Target, YopX protein domain-containing protein: MENRKIKFRFWDIKLKVMCYRLPLLNDFNHPEIMPLQFTGFYDKIGKEIYEGDILSDYTQTDEGVLQSKMQVFFDEKKGGWRLDNSFNQDKTSSVSLWLELNDYQYKIMGNVYLDSIVK

Starting minibinder: SFSKEMAAIFAAYDPNGDGVYSEEFLFDAFGYALHTFLYYLVAYYERKGKKISPKELQKFIDRMFEEFEKMSPEDKLKFIEALAKAVDALQ

The two are predicted to dock like this:
Amino acid sequence: MENRKIKFRFWDIKLKVMCYRLPLLNDFNHPEIMPLQFTGFYDKIGKEIYEGDILSDYTQTDEGVLQSKMQVFFDEKKGGWRLDNSFNQDKTSSVSLWLELNDYQYKIMGNVYLDSIVK
Amino acid sequence: SFSKEMAAIFAAYDPNGDGVYSEEFLFDAFGYALHTFLYYLVAYYERKGKKISPKELQKFIDRMFEEFEKMSPEDKLKFIEALAKAVDALQ
């Protein structure tokens, strides 16, 4: 049994860039650096899913193909990684990340931090 | 100096002194050097009255990681050293 992988990428609030880098002293308390955790899960093409990622899946319906988009976040009260489609609303309808990944073929489509600057 | 800081980090990740580093460490060290470089580069351009858009900065970061991944371990080390020297010059 291998140890759980503990990894981060860092959102620089001032420069508004995302960077994978070596974590150093005080990165986790720095007011302009936001550590974003690796969830330990992978999308359908094997890419690492991080906190703030936007996952998407396509569903066939009678009226055509629908795209769903879900934000990855950590729920302190439920103690786990969740998916939610409200993006800034009450997340009471969120679902378990690992359950959804067992049932559906999600792909990373973006990230809430990066997408906030590309609009 | 930033070069001195990077040398200390590399020494801490090479306890045997054989100059061999994991791909994961090289990737992480590059990311730190690149982020530090961009911090000073953006400050330099701001002093000259120029603003670099975050979108352009992110494209640059992504491209640099793409190129770094293709490098040999020896070229990765040389590139990190070059970045560290560039930071020294901007400080």
């Amino acid at each position: 049994m291998e140890n759980r992988k503990i990894k981060f990428r860092f959102w620089d609030i001032k420069l508004k860039v995302m960077c994978y880098r070596l974590p150093l002293l005080n990165d986790f308390n720095h007011p302009e650096i936001m550590p974003l955790q690796f969830t330990g899960f992978y999308d359908k093409i094997g890419k690492e899913i991080y906190e703030g990622d936007i996952l998407s899946d396509y569903t066939q319906t009678d009226e055509g193909v629908l795209q769903s988009k879900m934000q990855v976040f950590f729920d302190e009260k439920k103690g786990g990684w969740r998916l939610d489609n409200s993006f800034n609303q009450d997340k009471t309808s969120s679902v378990s990340l690992w359950l959804e990944l067992n049932d559906y073929q999600y792909k990373i489509m973006g990230n809430v931090y990066l997408d906030s600057i590309v609009k | 100096s930033f070069s001195k800081e990077m040398a200390a980090i590399f020494a801490a990740y090479d306890p045997n002194g054989d100059g061999v580093y994991s791909e994961e460490f090289l990737f992480d060290a590059f990311g730190y050097a690149l982020h530090t470089f961009l911090y000073y580069l953006v400050a330099y351009y701001e002093r000259k009255g120029k603003k670099i858009s975050p979108k352009e900065l992110q494209k640059f970061i992504d491209r640099m990681f793409e190129e770094f991944e293709k490098m040999s371990p020896e070229d990765k080390l040389k590139f990190i050293e070059a970045l560290a020297k560039a930071v020294d010059a901007l400080q």

All structures and binding outcomes described here were predicted by computer, not measured.

## Candidate 1: Y32K

Y32K, in binder helix 2, was predicted to be neutral relative to the starting design, which remained the reference. The tyrosine had rested against target R21 and L24. Lysine kept the L24 contact but brought a positive charge near R21, apparently at little net cost.

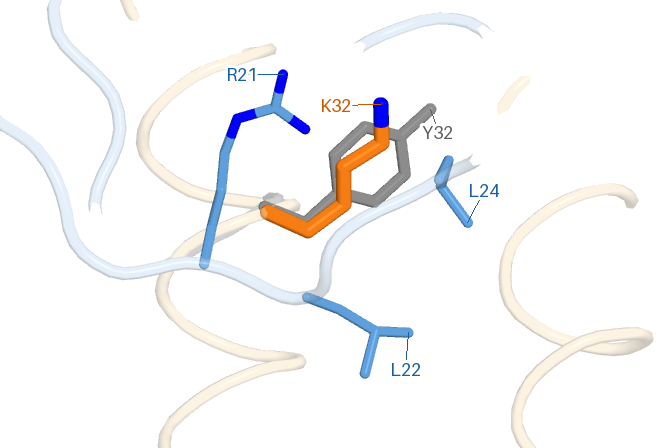
Y32K beside target R21, L22 and L24, with the old side chain gray, the new one orange and target residues blue. Only one of the repeated predictions is pictured each time, with dashes for its possible hydrogen bonds; a bond that most other predictions lack is treated as absent in the text.

## Candidate 2: I9N

The helix 1 substitution I9N was expected to give a weaker binder. Isoleucine had lain against target L22, whereas asparagine only grazed target L24, and binder F65 lost target C19. A polar amide was probably a poor partner for the leucine.

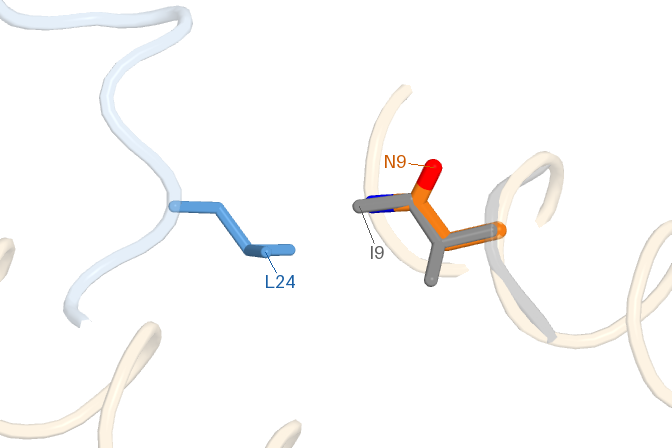
I9N near target L24, with the old binder superimposed on the new pose.

## Candidate 3: Y32W+H35F+P54E+Q58L

Y32W+H35F+P54E+Q58L was predicted to be strongly deleterious. The binder could not be placed reliably. Phenylalanine and leucine could not have reproduced the hydrogen bonds from binder H35 to target D12 and R21, or from binder Q58 to the target M18 backbone, but no single substitution could be blamed.

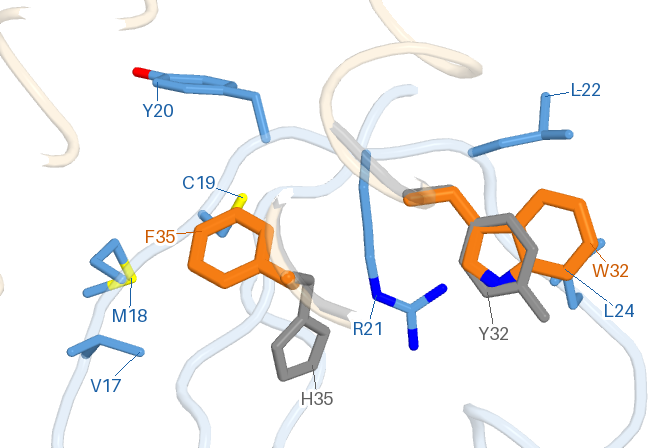
H35F and Y32W overlaid on the earlier pose, near target residues including C19, R21 and L24.

## Candidate 4: D28E

D28E, in helix 2, was predicted to be beneficial. Glutamate preserved the aspartate's contacts with target R21 and L22, including the main-chain hydrogen bond to L22, and also reached target Y20. Its extra methylene probably extended the packing without altering the charge. This candidate became the reference.

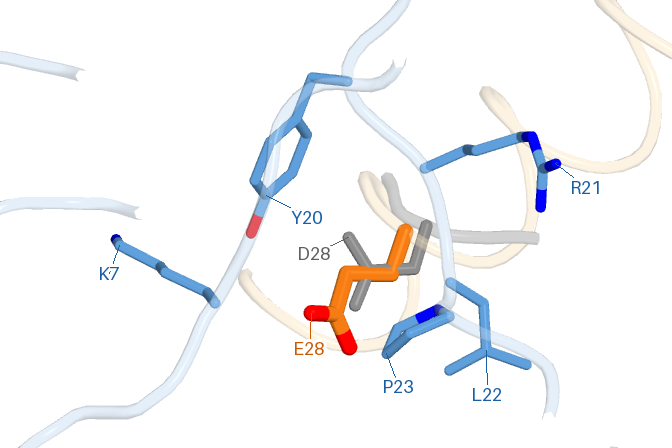
D28E with target K7, Y20, R21, L22 and P23.

## Candidate 5: Y39R

The prediction for Y39R, also in helix 2, was neutral. Tyrosine had only brushed target L15, while arginine formed salt bridges with target D12 and E32. The cost of desolvating these charges may have offset their attraction. The reference was unchanged.

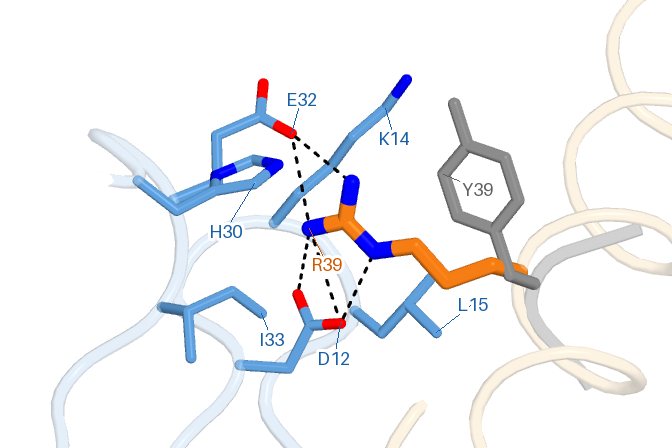
Y39R among target residues including D12, L15 and E32.

## Candidate 6: F65R

In helix 3, F65R was predicted to be neutral and was not adopted. Phenylalanine had contacted target C19 and Y20, and arginine retained only Y20. Binder H35 gained C19, while binder F27 and E28 lost Y20, suggesting that this patch tolerated some redistribution of contacts.

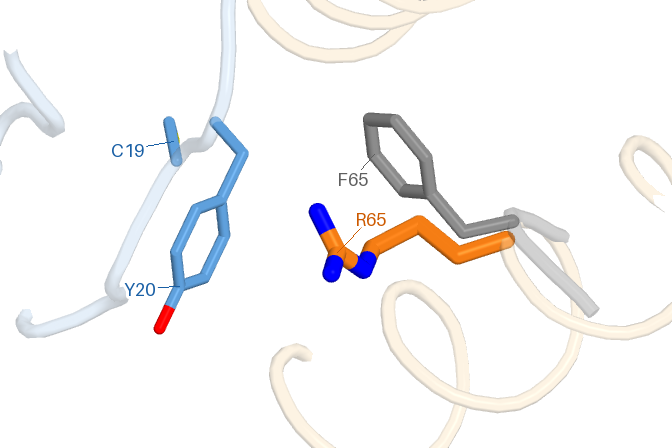
F65R beside target C19 and Y20.

## Candidate 7: K4R

K4R was expected to make the binder neither stronger nor weaker. Neither side chain at this helix 1 position engaged the target consistently, and the positive charge was conserved.

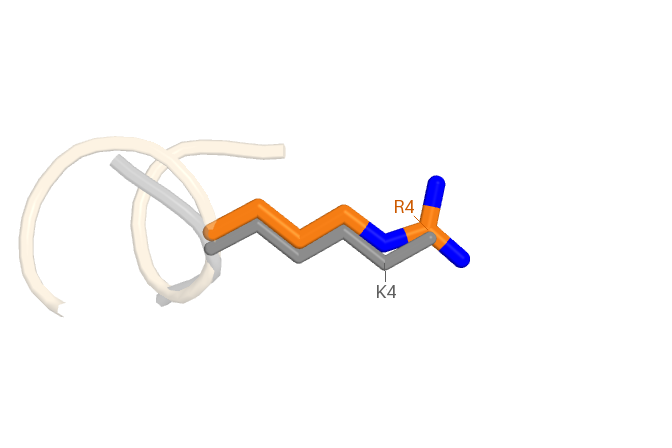
K4R, with no target residue near enough to show.

## Candidate 8: F27Y

F27Y was predicted to be neutral. Both aromatic rings leaned from helix 2 against target Y20, and the added hydroxyl brought no evident new interaction. The D28E design remained the reference.

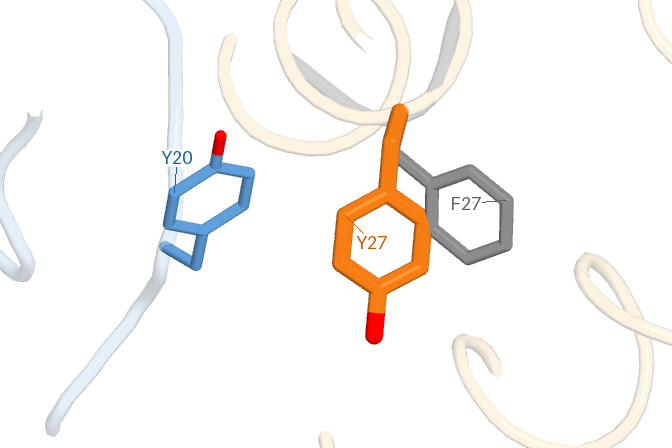
F27Y next to target Y20.

## Candidate 9: E5W+Y39M+Q58L+I61W

E5W+Y39M+Q58L+I61W was expected to be a much weaker binder. Binder positions 5 and 39 had little target contact before or after. In helix 3, L58 kept target L114 but lost V17, M18 and the backbone hydrogen bond, while W61 met target C19 instead of V17. Binder L57 also left V17, so disruption around that valine was a plausible cause.

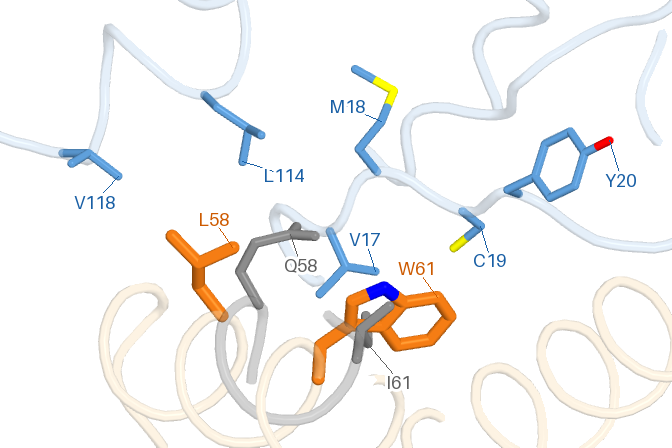
Q58L and I61W with target residues including V17, M18, C19 and L114.

## Candidate 10: E5D+I9L+Y39H+Q58H

A strongly deleterious effect was predicted for E5D+I9L+Y39H+Q58H. Binder D5 made no lasting contact, L9 retained target L22, and H39 gained a hydrogen bond to target D12. Binder H58 bonded to the target backbone at K16 instead of M18. That exchange may have been costly, although the combined substitutions prevented a firm assignment.

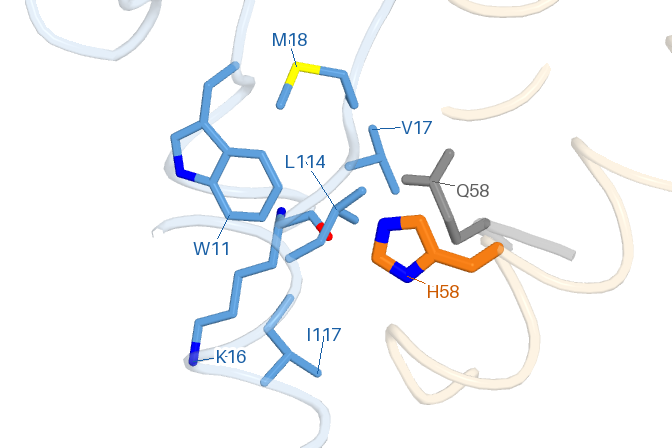
Q58H near target residues including K16, V17, M18 and L114.

## Candidate 11: E24D+L38Y+L57Y+I61K

E24D+L38Y+L57Y+I61K was predicted to be severely deleterious, and no dependable binding geometry emerged. Binder E24 had formed salt bridges with target K5 and K7, L38 had skimmed target L15, and binder L57 and I61 had covered target V17. Shortening the acid, or crowding hydrophobic residues with bulk and charge, could have contributed.

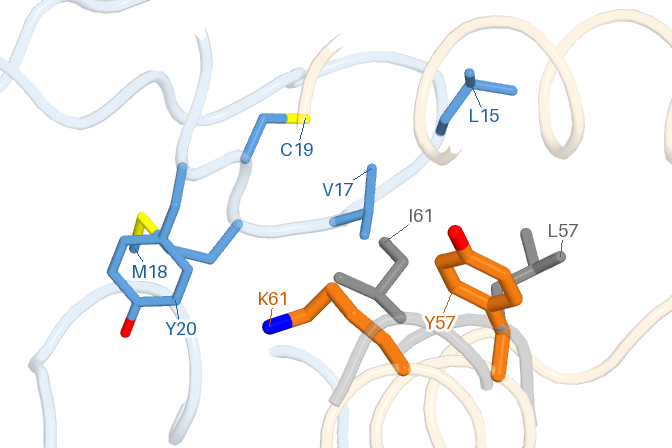
I61K and L57Y with target L15, V17, M18, C19 and Y20.

## Candidate 12: Q58F

With Q58F alone, a much weaker binder was expected. The ring contacted target L114 and V118 but gave up V17 and M18, and could not hydrogen-bond to the M18 backbone. Binder F65 also lost target C19 and Y20, and binder E24 its salt bridge to target K5. Glutamine therefore appeared to help anchor helix 3.

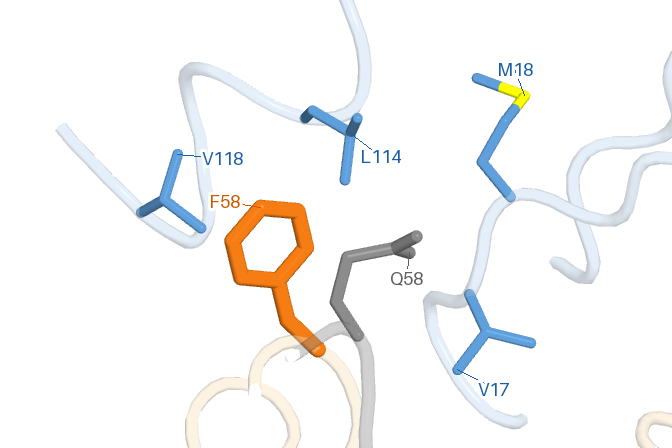
Q58F beside target V17, M18, L114 and V118.

## Candidate 13: E28D+T36V+F65Q+K76Q

The combination E28D+T36V+F65Q+K76Q was predicted to be highly deleterious. The binder shifted on the target, and its D28 formed a salt bridge with target R21 but lost the main-chain bond to L22. Binder Q65 kept only target Y20, and positions 36 and 76 remained unengaged. Since aspartate had supported the L22 bond in the starting design, the reversion alone seemed insufficient to explain the shift.

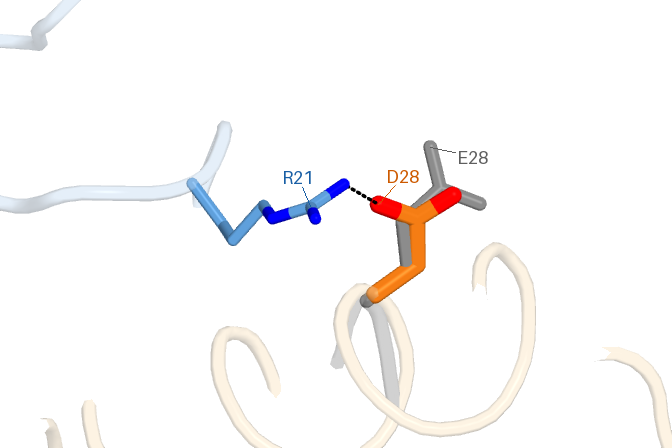
E28D near target R21, with the old binder superimposed on the new pose.

## Candidate 14: P54M

P54M, at the start of helix 3, was expected to yield a far weaker binder. Both residues touched target K16, and binder F25 gained target L22, so the contacts did not explain the result. Proline's rigidity may have helped define the beginning of the helix.

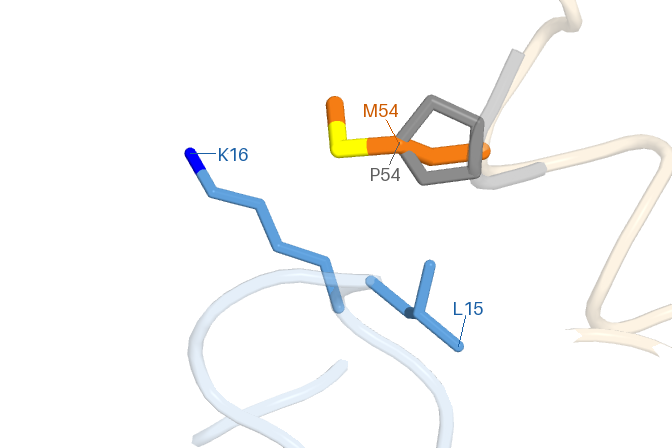
P54M beside target L15 and K16.

## Candidate 15: Y13L

A neutral effect was predicted for Y13L in helix 1, and it was not retained. Leucine lost the tyrosine's marginal contact with target L22, while binder F25 moved against that residue, perhaps compensating.

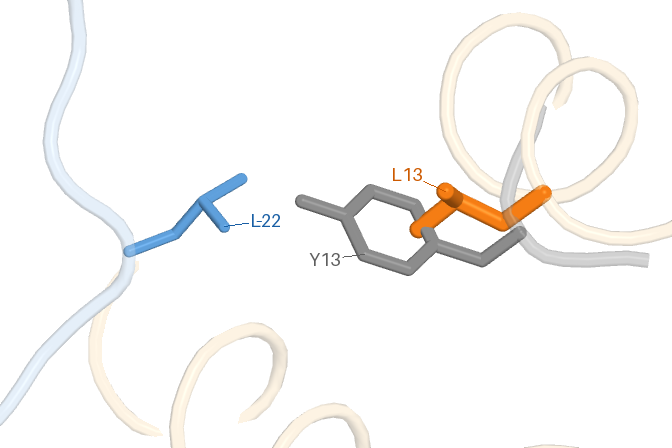
Y13L near target L22.

## Candidate 16: G31K

G31K was predicted to be strongly deleterious, leaving the binder's placement uncertain. The helix 2 glycine had lain just within reach of target C19, Y20 and R21. There was probably no room for a long side chain, particularly a positive one near R21.

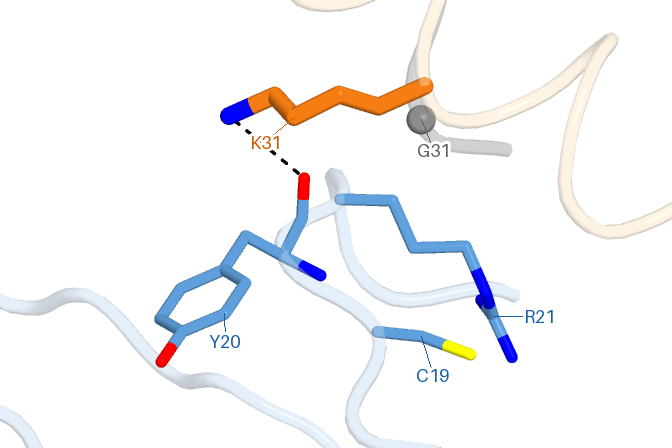
G31K with target C19, Y20 and R21.

## Candidate 17: T36M+Y39R+S53K+F65R

T36M+Y39R+S53K+F65R was expected to be a stronger binder and became the reference. Binder R39 again replaced a faint contact to target L15 with salt bridges to D12 and E32, and R65 kept target Y20 but not C19. Neither position 36 in helix 2 nor position 53 in a loop engaged the target, before or after. Binder Y13 and H35 gained target L22 and C19, respectively, while binder F27 and E28 lost target Y20. Because each arginine had been predicted to be neutral alone, the gain presumably came from their combination, from T36M or S53K, or from both sources.

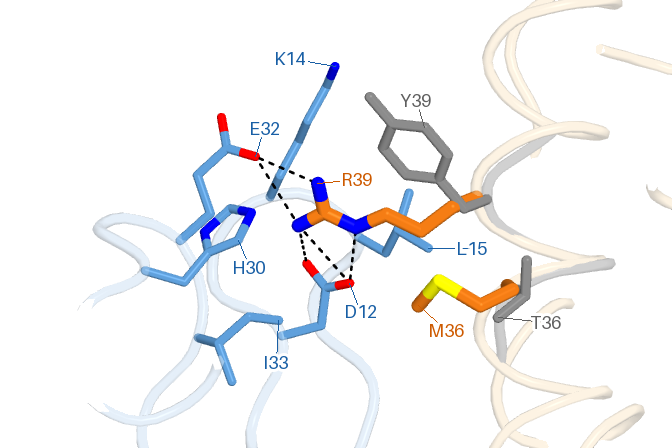
Y39R and T36M with target residues including D12, L15 and E32.

## What the target favored

The best design carried D28E+T36M+Y39R+S53K+F65R and was expected to be a much stronger binder than the starting design.

Final sequence: SFSKEMAAIFAAYDPNGDGVYSEEFLFEAFGYALHMFLRYLVAYYERKGKKIKPKELQKFIDRMREEFEKMSPEDKLKFIEALAKAVDALQ

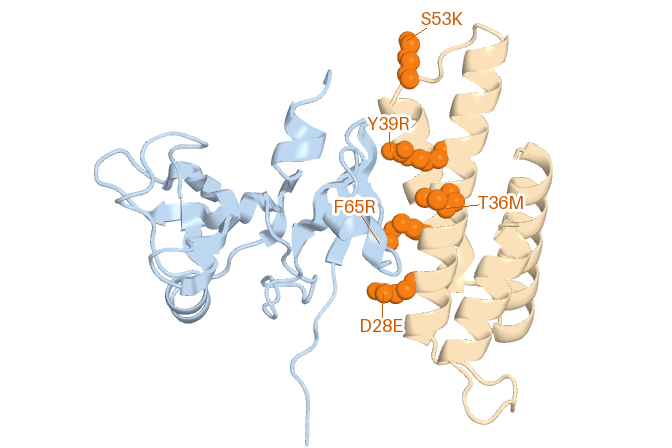
The final complex, with the target pale blue, the binder pale orange and side chains that differ from the start as orange spheres.

The predictions favored a binder whose helices 2 and 3 covered target residues L15 to L24, combining hydrophobic packing with hydrogen bonds to the target backbone. In helix 2, this meant glutamate at 28, bonded through its main chain to target L22, and glycine at 31. Binder H35 supplied hydrogen bonds to target D12 and R21, and E24 paired with target K5 and K7, although neither was varied alone. In helix 3, the preferred residues were proline at 54 and glutamine at 58, bonded to the target M18 backbone, with aliphatic L57 and I61 over target V17. Helix 1 contributed a hydrophobic side chain at 9 against target L22.

Binder positions 4, 13, 27 and 32 tolerated the single substitutions tried, and arginines at 39 and 65 accompanied a predicted gain only within a combination. The predictions argued against a small polar residue at 9, a long charged one at 31, and replacement of P54 or Q58.